The problem at this site on a bacterial transcriptional repressor is to cover a surface of mixed chemistry. Its helices and strands present arginines, acidic side chains and small hydrophobic patches, and a binder has to bury those patches without stranding the charges around them. All structures and changes in binding described here are a computational model's predictions, not measurements.

Target: MTIAGALTTKADAGQQWADHAHAVIRAAGHRSSAPRSAVVQTLAAQSCVRSAREIGDSLRRDGSEIGIATVYRALELLDELGLVQRLDVGEGSARFEPALPTGEHHHHVVCDRCGQVSQFEDEGLEAAIDRIAERLAYRVGAHDVILRGACPDCVRA

Starting design, an 84-residue minibinder: GRARRRREKRIAREFRREAFRLLDELEEALERESDPEGRERIYEEHLERLRELRRRFPPSGEVLNAFVWQTGMFREVFLYFMAQ

Folding the sequences together gives this model.
């Protein structure tokens, strides 16, 4: 059952997040909303951070008549509830991704040439951040790391 | 105190509701207008309406933060229609 096992890693995590998101929204007292549910499912299925425009375009390709303002309204609620992370990549728009229930930190690298965004985790980086916080005697509550440069495709071009 | 903080959050939620109504109106108006110069006028008019709306609310940190968010959303919607 190697194929089945491989297919349960990423798709299952996305659906698990979507189920969690719906539960959190209900617990917060919000009624069911077909447009918001569509945004949640689109986020659950995506493989990279997306702008509100890209999310809206994906939903419209799937036959939804959803306006961009409605997408933003949904994303603002999800952000307020801690269900998404908002990434400001300096392109004049924000990108959005599910906030993982595990609490794992994902950092991002942005290609300044083409706008491609990749994510990464690194235990050595987290340890270095902890050492800096200790050295400065700060209780650090949060951190976000964004690297900027040129992706392999743009470097070769 | 605690009562003031709850009031400030309620006020900010009301501002957001009204601001999203203006965003809906902006989107609808841009949809009906095909001329880029006309779209620019529509955007500037609605952005001024958002500024007027903000001034009707006490300038708490939450209202000001929501206002900054909304100006970004207004700009993103405008740019979307300018790009077709």
């Amino acid at each position: 059952m190697t194929i089945a096992g491989a297919l349960t890693t990423k798709a299952d995590a996305g659906q698990q997040w979507a189920d969690h998101a719906h539960a959190v929204i209900r617990a917060a007292g919000h009624r069911s909303s077909a447009p918001r549910s569509a945004v949640v499912q689109t986020l659950a299925a995506q493989s990279c951070v997306r702008s509100a425009r890209e999310i809206g375009d994906s939903l419209r390709r799937d036959g939804s008549e959803i306006g961009i303002a409605t997408v933003y309204r949904a994303l603002e609620l999800l952000d307020e509830l801690g269900l998404v992370q908002r990434l400001d990549v300096g392109e004049g728009s924000a990108r959005f991704e599910p906030a993982l229930p595990t609490g794992e930190h994902h950092h991002h690298v942005v290609c300044d040439r083409c706008g491609q965004v990749s994510q990464f985790e690194d235990e050595g980086l987290e340890a270095a951040i902890d050492r800096i916080a200790e050295r400065l005697a700060y209780r650090v509550g949060a951190h976000d790391v964004i690297l900027r440069g040129a992706c392999p495709d743009c470097v070769r071009a | 105190g605690r009562a003031r903080r709850r009031r400030e959050k309620r006020i900010a939620r009301e501002f957001r509701r009204e601001a999203f109504r203006l965003l809906d109106e902006l989107e609808e108006a841009l949809e009906r207008e095909s001329d880029p110069e006309g779209r620019e006028r529509i955007y500037e008019e609605h952005l001024e309406r958002l500024r007027e709306l903000r001034r009707r609310f006490p300038p708490s940190g939450e209202v000001l933060n929501a206002f900054v968010w909304q100006t970004g959303m207004f700009r993103e919607v405008f740019l979307y229609f300018m790009a077709q």

The binder meets the target with its first and third helices. Every substitution is in the binder, and each variant is made from the best design so far and compared with it.

Leu23Asn with Asp24Ser lowers predicted affinity. On the first helix, Leu23 packs against target Ala69 and Asp24 forms a salt bridge with target Arg73. The variant has no reliable pose, so its contacts are unknown, but it gives up both a hydrophobic side chain and a complementary charge.

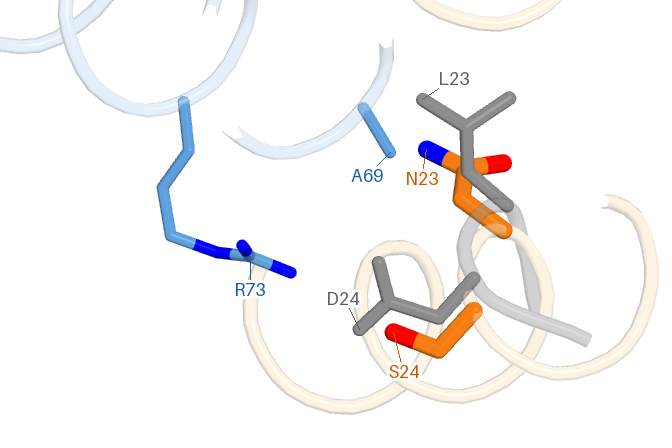
Leu23Asn and Asp24Ser laid onto the earlier pose beside target Ala69 and Arg73, with old side chains gray, new ones orange and target residues blue. Only one of the repeated predictions is pictured each time, with dashes for its possible hydrogen bonds; only those that persist from model to model count as bonds in the text.

With Arg16His and Glu27Tyr, the binder is far less likely to bind, by the model, and cannot be placed with confidence. Arg16 pairs with target Glu76, while Glu27 lies against target Gly67 and hydrogen-bonds to the backbone of Ile68 and Ala69. Histidine is shorter than arginine and mostly neutral, and tyrosine is a bulky stand-in for a carboxylate, so either could be responsible.

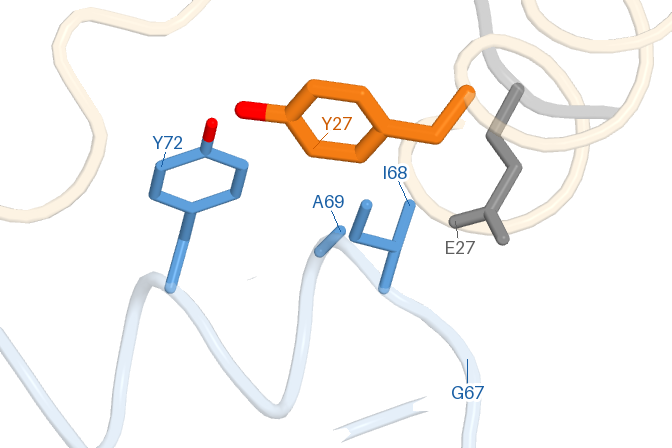
Glu27Tyr near target Gly67, Ile68, Ala69 and Tyr72.

Asp24Tyr plus Glu76Ala gives much lower predicted affinity. Tyrosine cannot keep the salt bridge to target Arg73, and alanine removes most of the third-helix side chain that rests on target Tyr72. No dependable pose shows which matters more.

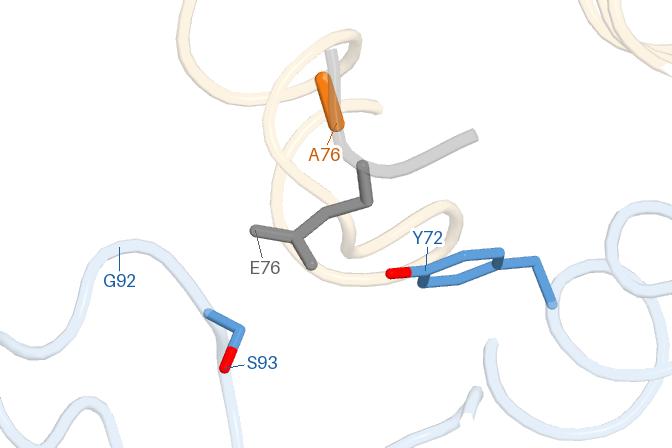
Glu76Ala laid onto the earlier pose near target Tyr72, Gly92 and Ser93.

Predicted affinity is far lower for Leu23Met and Trp69Thr, and the placement is uncertain. Methionine keeps position 23 hydrophobic, whereas threonine cannot match the broad ring that the third helix lays against target Arg86. The tryptophan is the likelier loss, though this pair does not isolate it.

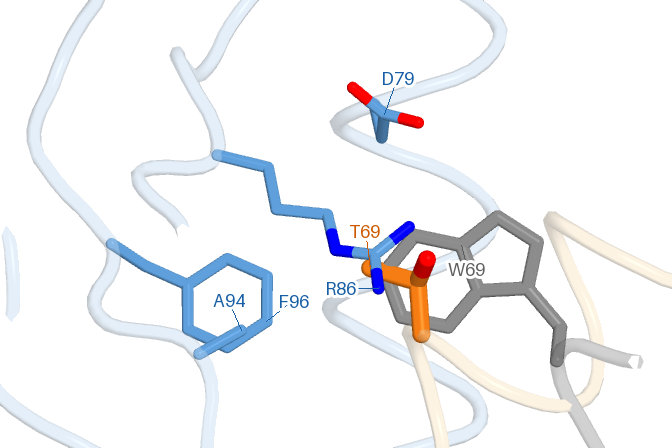
Trp69Thr laid onto the earlier pose near target Asp79, Arg86, Ala94 and Phe96.

Arg16Gln together with Glu76Leu is less likely to bind, by the model. Glutamine has no charge to offer target Glu76, and leucine puts a purely nonpolar group by the hydroxyl-bearing target Tyr72. Both are plausible costs, but the pose is too uncertain to check.

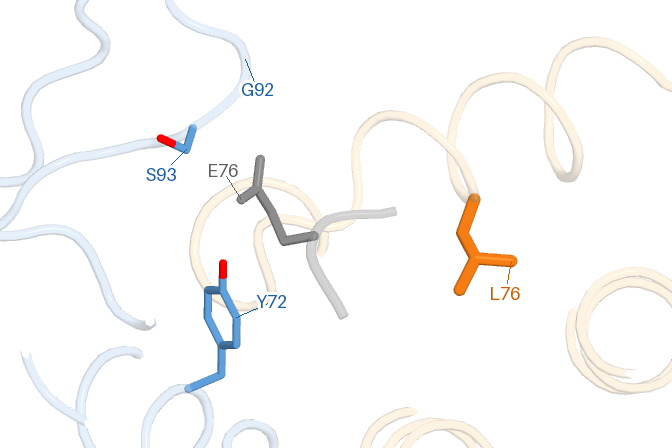
Glu76Leu laid onto the earlier pose near target Tyr72, Gly92 and Ser93.

Arg75Ile and Glu76Gln leave predicted affinity about the same. On the third helix, Arg75 only grazes target Gly92, and isoleucine makes no lasting contact. Gln76 packs against target Ser93 instead of Tyr72, and binder Arg16 gains a salt bridge to target Glu80. Position 76 apparently can do without its charge here.

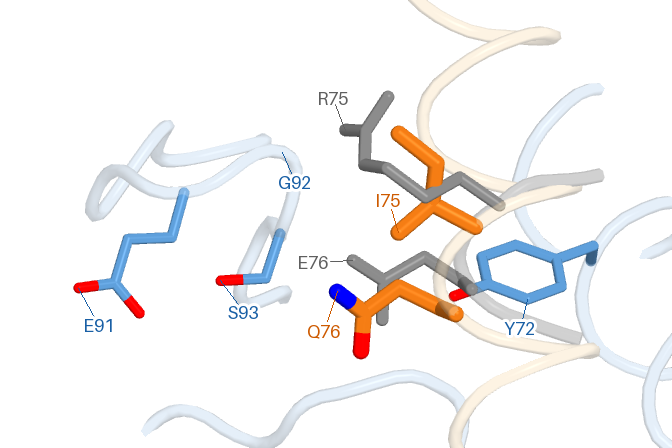
Glu76Gln and Arg75Ile near target Tyr72, Glu91, Gly92 and Ser93.

Predicted affinity is also essentially unchanged with Arg75Thr and Glu76Asp. Thr75 stays clear of the target, while Asp76 keeps the packing on target Tyr72 and adds a hydrogen bond to it. That bond brings no net gain, and the starting design remains the best so far.

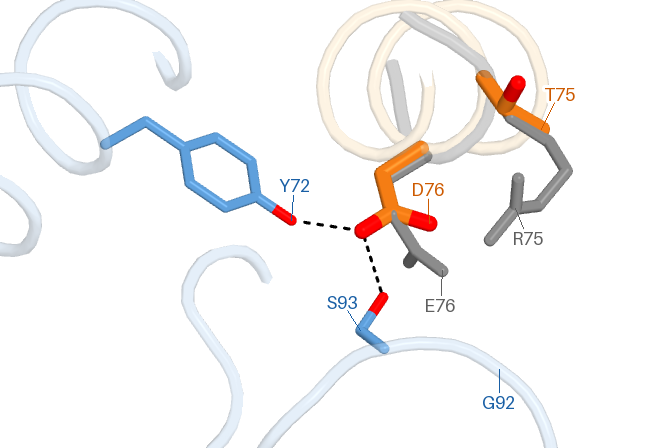
Glu76Asp and Arg75Thr near target Tyr72, Gly92 and Ser93.

With Ser34Asp and Glu40Arg, predicted affinity is higher, and both are carried forward. Position 34 is in a loop and position 40 in the second helix, and neither steadily touches the target before or after. Elsewhere, binder Trp69 spreads onto target Asp88, Gly92 and Ser93, while binder Glu76 stops packing on Tyr72. The effect may be indirect, since local contacts do not explain it.

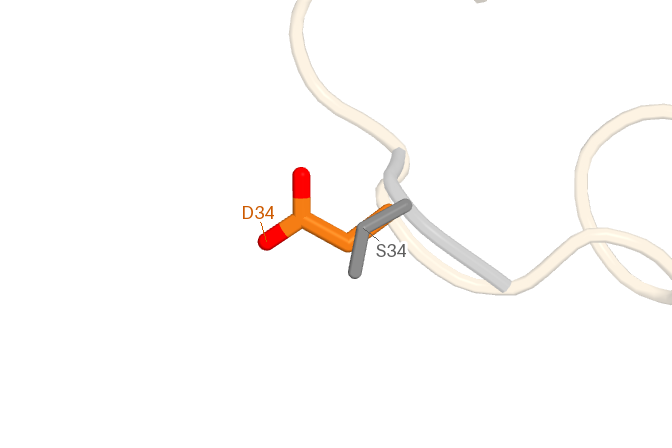
Ser34Asp, with no target residue close enough to be drawn.

The combination of Glu27Thr and Tyr80Arg is much less likely to bind, by the model, and has no settled pose. Threonine is probably too short to make Glu27's hydrogen bonds to the target backbone. Tyr80, on the third helix, packs against target Arg53 and Arg60 and hydrogen-bonds to the latter, so an arginine there would bring like charges together.

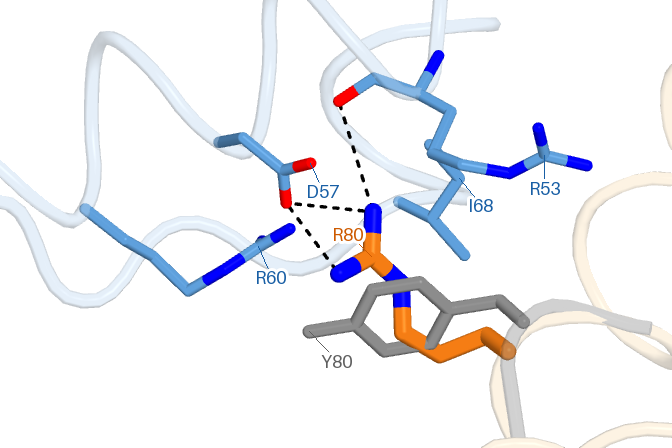
Tyr80Arg near target Arg53, Asp57, Arg60 and Ile68.

Glu27Gln with Trp69Arg lowers predicted affinity sharply, leaving the pose in doubt. Glutamine keeps the length of Glu27 but loses the charge, which may matter against backbone NH groups. Arginine replaces a ring that covers target Arg86, Asp88, Gly92, Ser93 and Ala94, and it could repel Arg86.

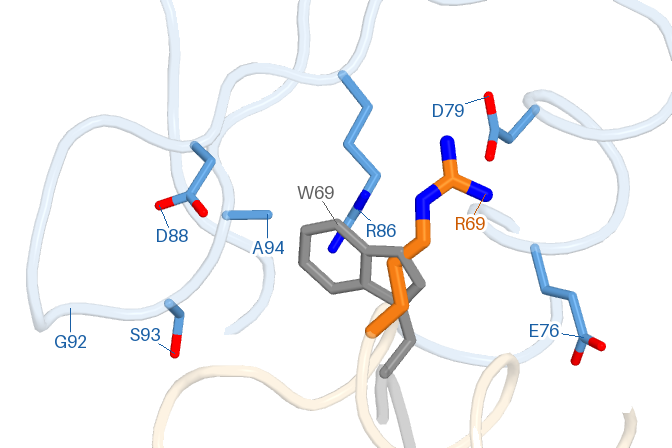
Trp69Arg near target Glu76, Asp79, Arg86, Asp88, Gly92, Ser93 and Ala94.

For Glu27Gln and Glu76Gln, predicted affinity is far lower, and no trustworthy pose emerges. Binder Glu76 hydrogen-bonds to target Ser93 in the best design so far, but glutamine was tolerated there earlier, in a different background. Suspicion therefore falls on position 27. Target Ile68 and Ala69 begin a helix, where exposed backbone NH groups generally suit a carboxylate better than a neutral amide.

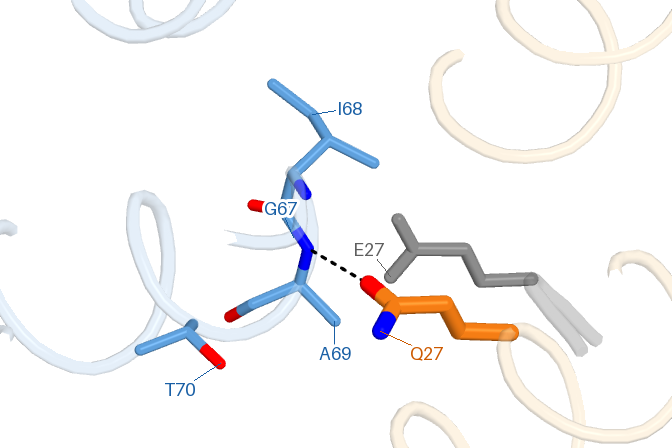
Glu27Gln near target Gly67, Ile68, Ala69 and Thr70.

Arg21Asp and Asp24Glu make the design more likely to bind, by the model, and both are kept. Arg21, on the first helix, has no stable target contact, whereas Asp21 forms a salt bridge with target Arg73. The longer Glu24 retains its own bridge to Arg73 and also packs on target Ala69. Binder Phe20 gains a backbone hydrogen bond with Arg73, Tyr80 reaches target Ile68, binder Glu76 switches its hydrogen bond from Ser93 to Tyr72, and Trp69 leaves Gly92. Surrounding Arg73 with acids is a plausible reason, though the credit belongs to the pair.

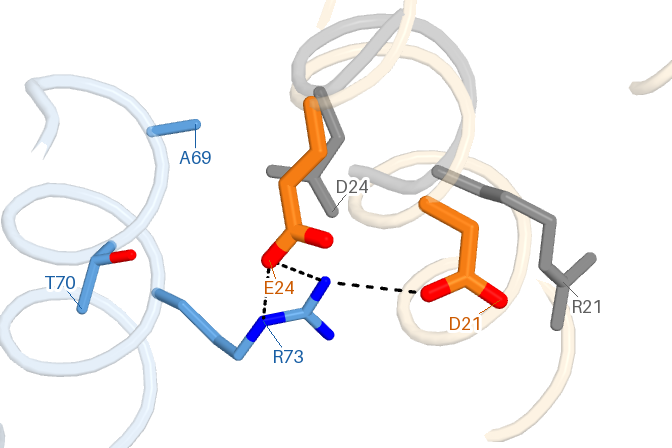
Asp24Glu and Arg21Asp near target Ala69, Thr70 and Arg73.

Predicted affinity drops steeply with Arg75Gln and Glu76Lys. Gln75 loses a marginal contact with target Glu91. Lys76 packs on target Tyr72 and Gly92 but lacks the hydrogen bond to Tyr72, and binder Tyr80 leaves Ile68 and hydrogen-bonds to Arg60. Because position 75 accepted other residues earlier, the charge reversal on this arginine-rich surface is the likelier cause.

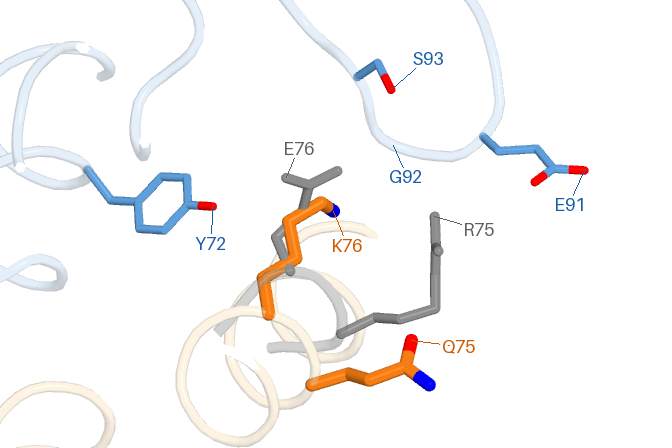
Glu76Lys and Arg75Gln near target Tyr72, Glu91, Gly92 and Ser93.

Leu23Ile paired with Glu76Asn is far less likely to bind, by the model. Isoleucine branches near the backbone and may fit poorly against target Ala69, while asparagine may not keep the hydrogen bond to target Tyr72. Without a reliable pose, the size of the loss is unexplained.

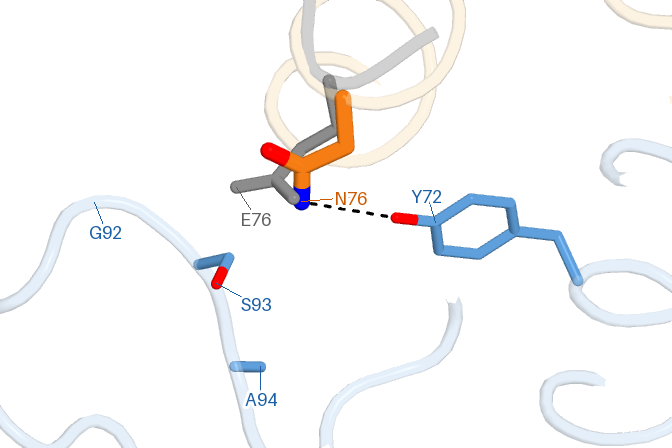
Glu76Asn near target Tyr72, Gly92, Ser93 and Ala94.

Arg16Lys with Met73Tyr raises predicted affinity, and both are retained. Lys16 preserves the arginine's salt bridges to target Glu76 and Glu80. On the third helix, Tyr73 packs on target Tyr72 as methionine did and adds hydrogen bonds to target Glu76 and Arg86, although binder Glu76 loses its bond to Tyr72. The new contacts point to the tyrosine, but it is not tested alone.

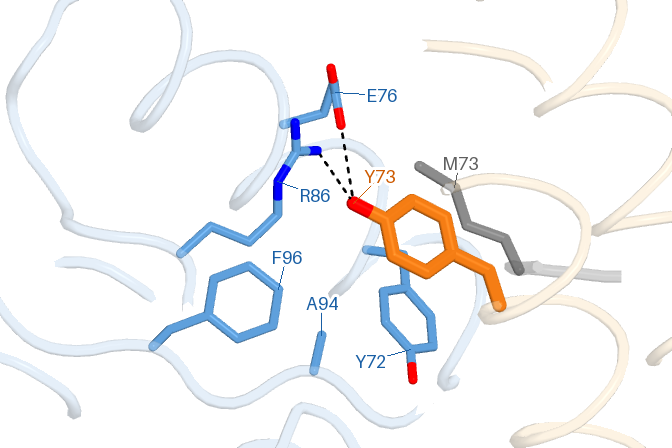
Met73Tyr near target Tyr72, Glu76, Arg86, Ala94 and Phe96.

This is the best design overall, carrying Arg16Lys, Arg21Asp, Asp24Glu, Ser34Asp, Glu40Arg and Met73Tyr. Its predicted affinity is much higher than that of the starting design, and its interface is modelled with confidence.

Final design: GRARRRREKRIAREFKREAFDLLEELEEALEREDDPEGRRRIYEEHLERLRELRRRFPPSGEVLNAFVWQTGYFREVFLYFMAQ

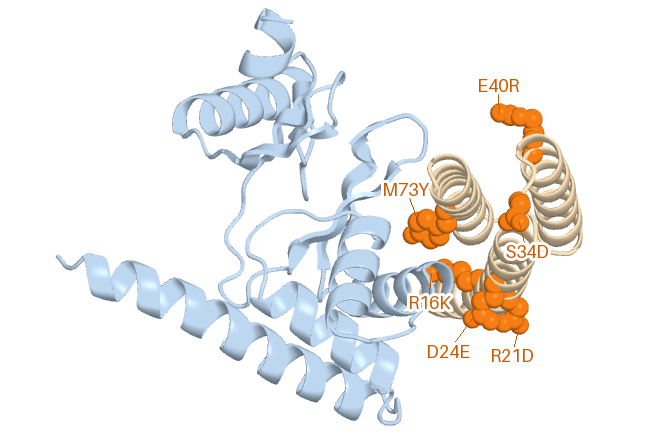
The whole final complex, with the target pale blue, the binder pale orange and side chains that differ from the start as orange spheres.

On the binder's first helix, the predictions favor a positive residue at 16 for target Glu76 and Glu80, acids at 21 and 24 for Arg73, and glutamate at 27 against the backbone of Ile68 and Ala69. Among these, Phe20 and Leu23 supply packing around target Tyr72.

On the third helix they favor aromatics: Trp69 over target Arg86, Tyr73 combining packing with hydrogen bonds, and Tyr80 against Arg53 and Ile68. Binder Val77, never varied, also packs on Ile68. Position 76 accepts glutamate, aspartate or, in one background, glutamine. Position 75 appears permissive, although its arginine pairs with target Glu91 in the final model.

The predictions argue against replacing Glu27, Leu23 or Trp69, neutralizing positions 16 or 24, and placing positive charge at 69, 76 or 80. Each warning rests on paired substitutions, so the blame on any single residue remains an inference.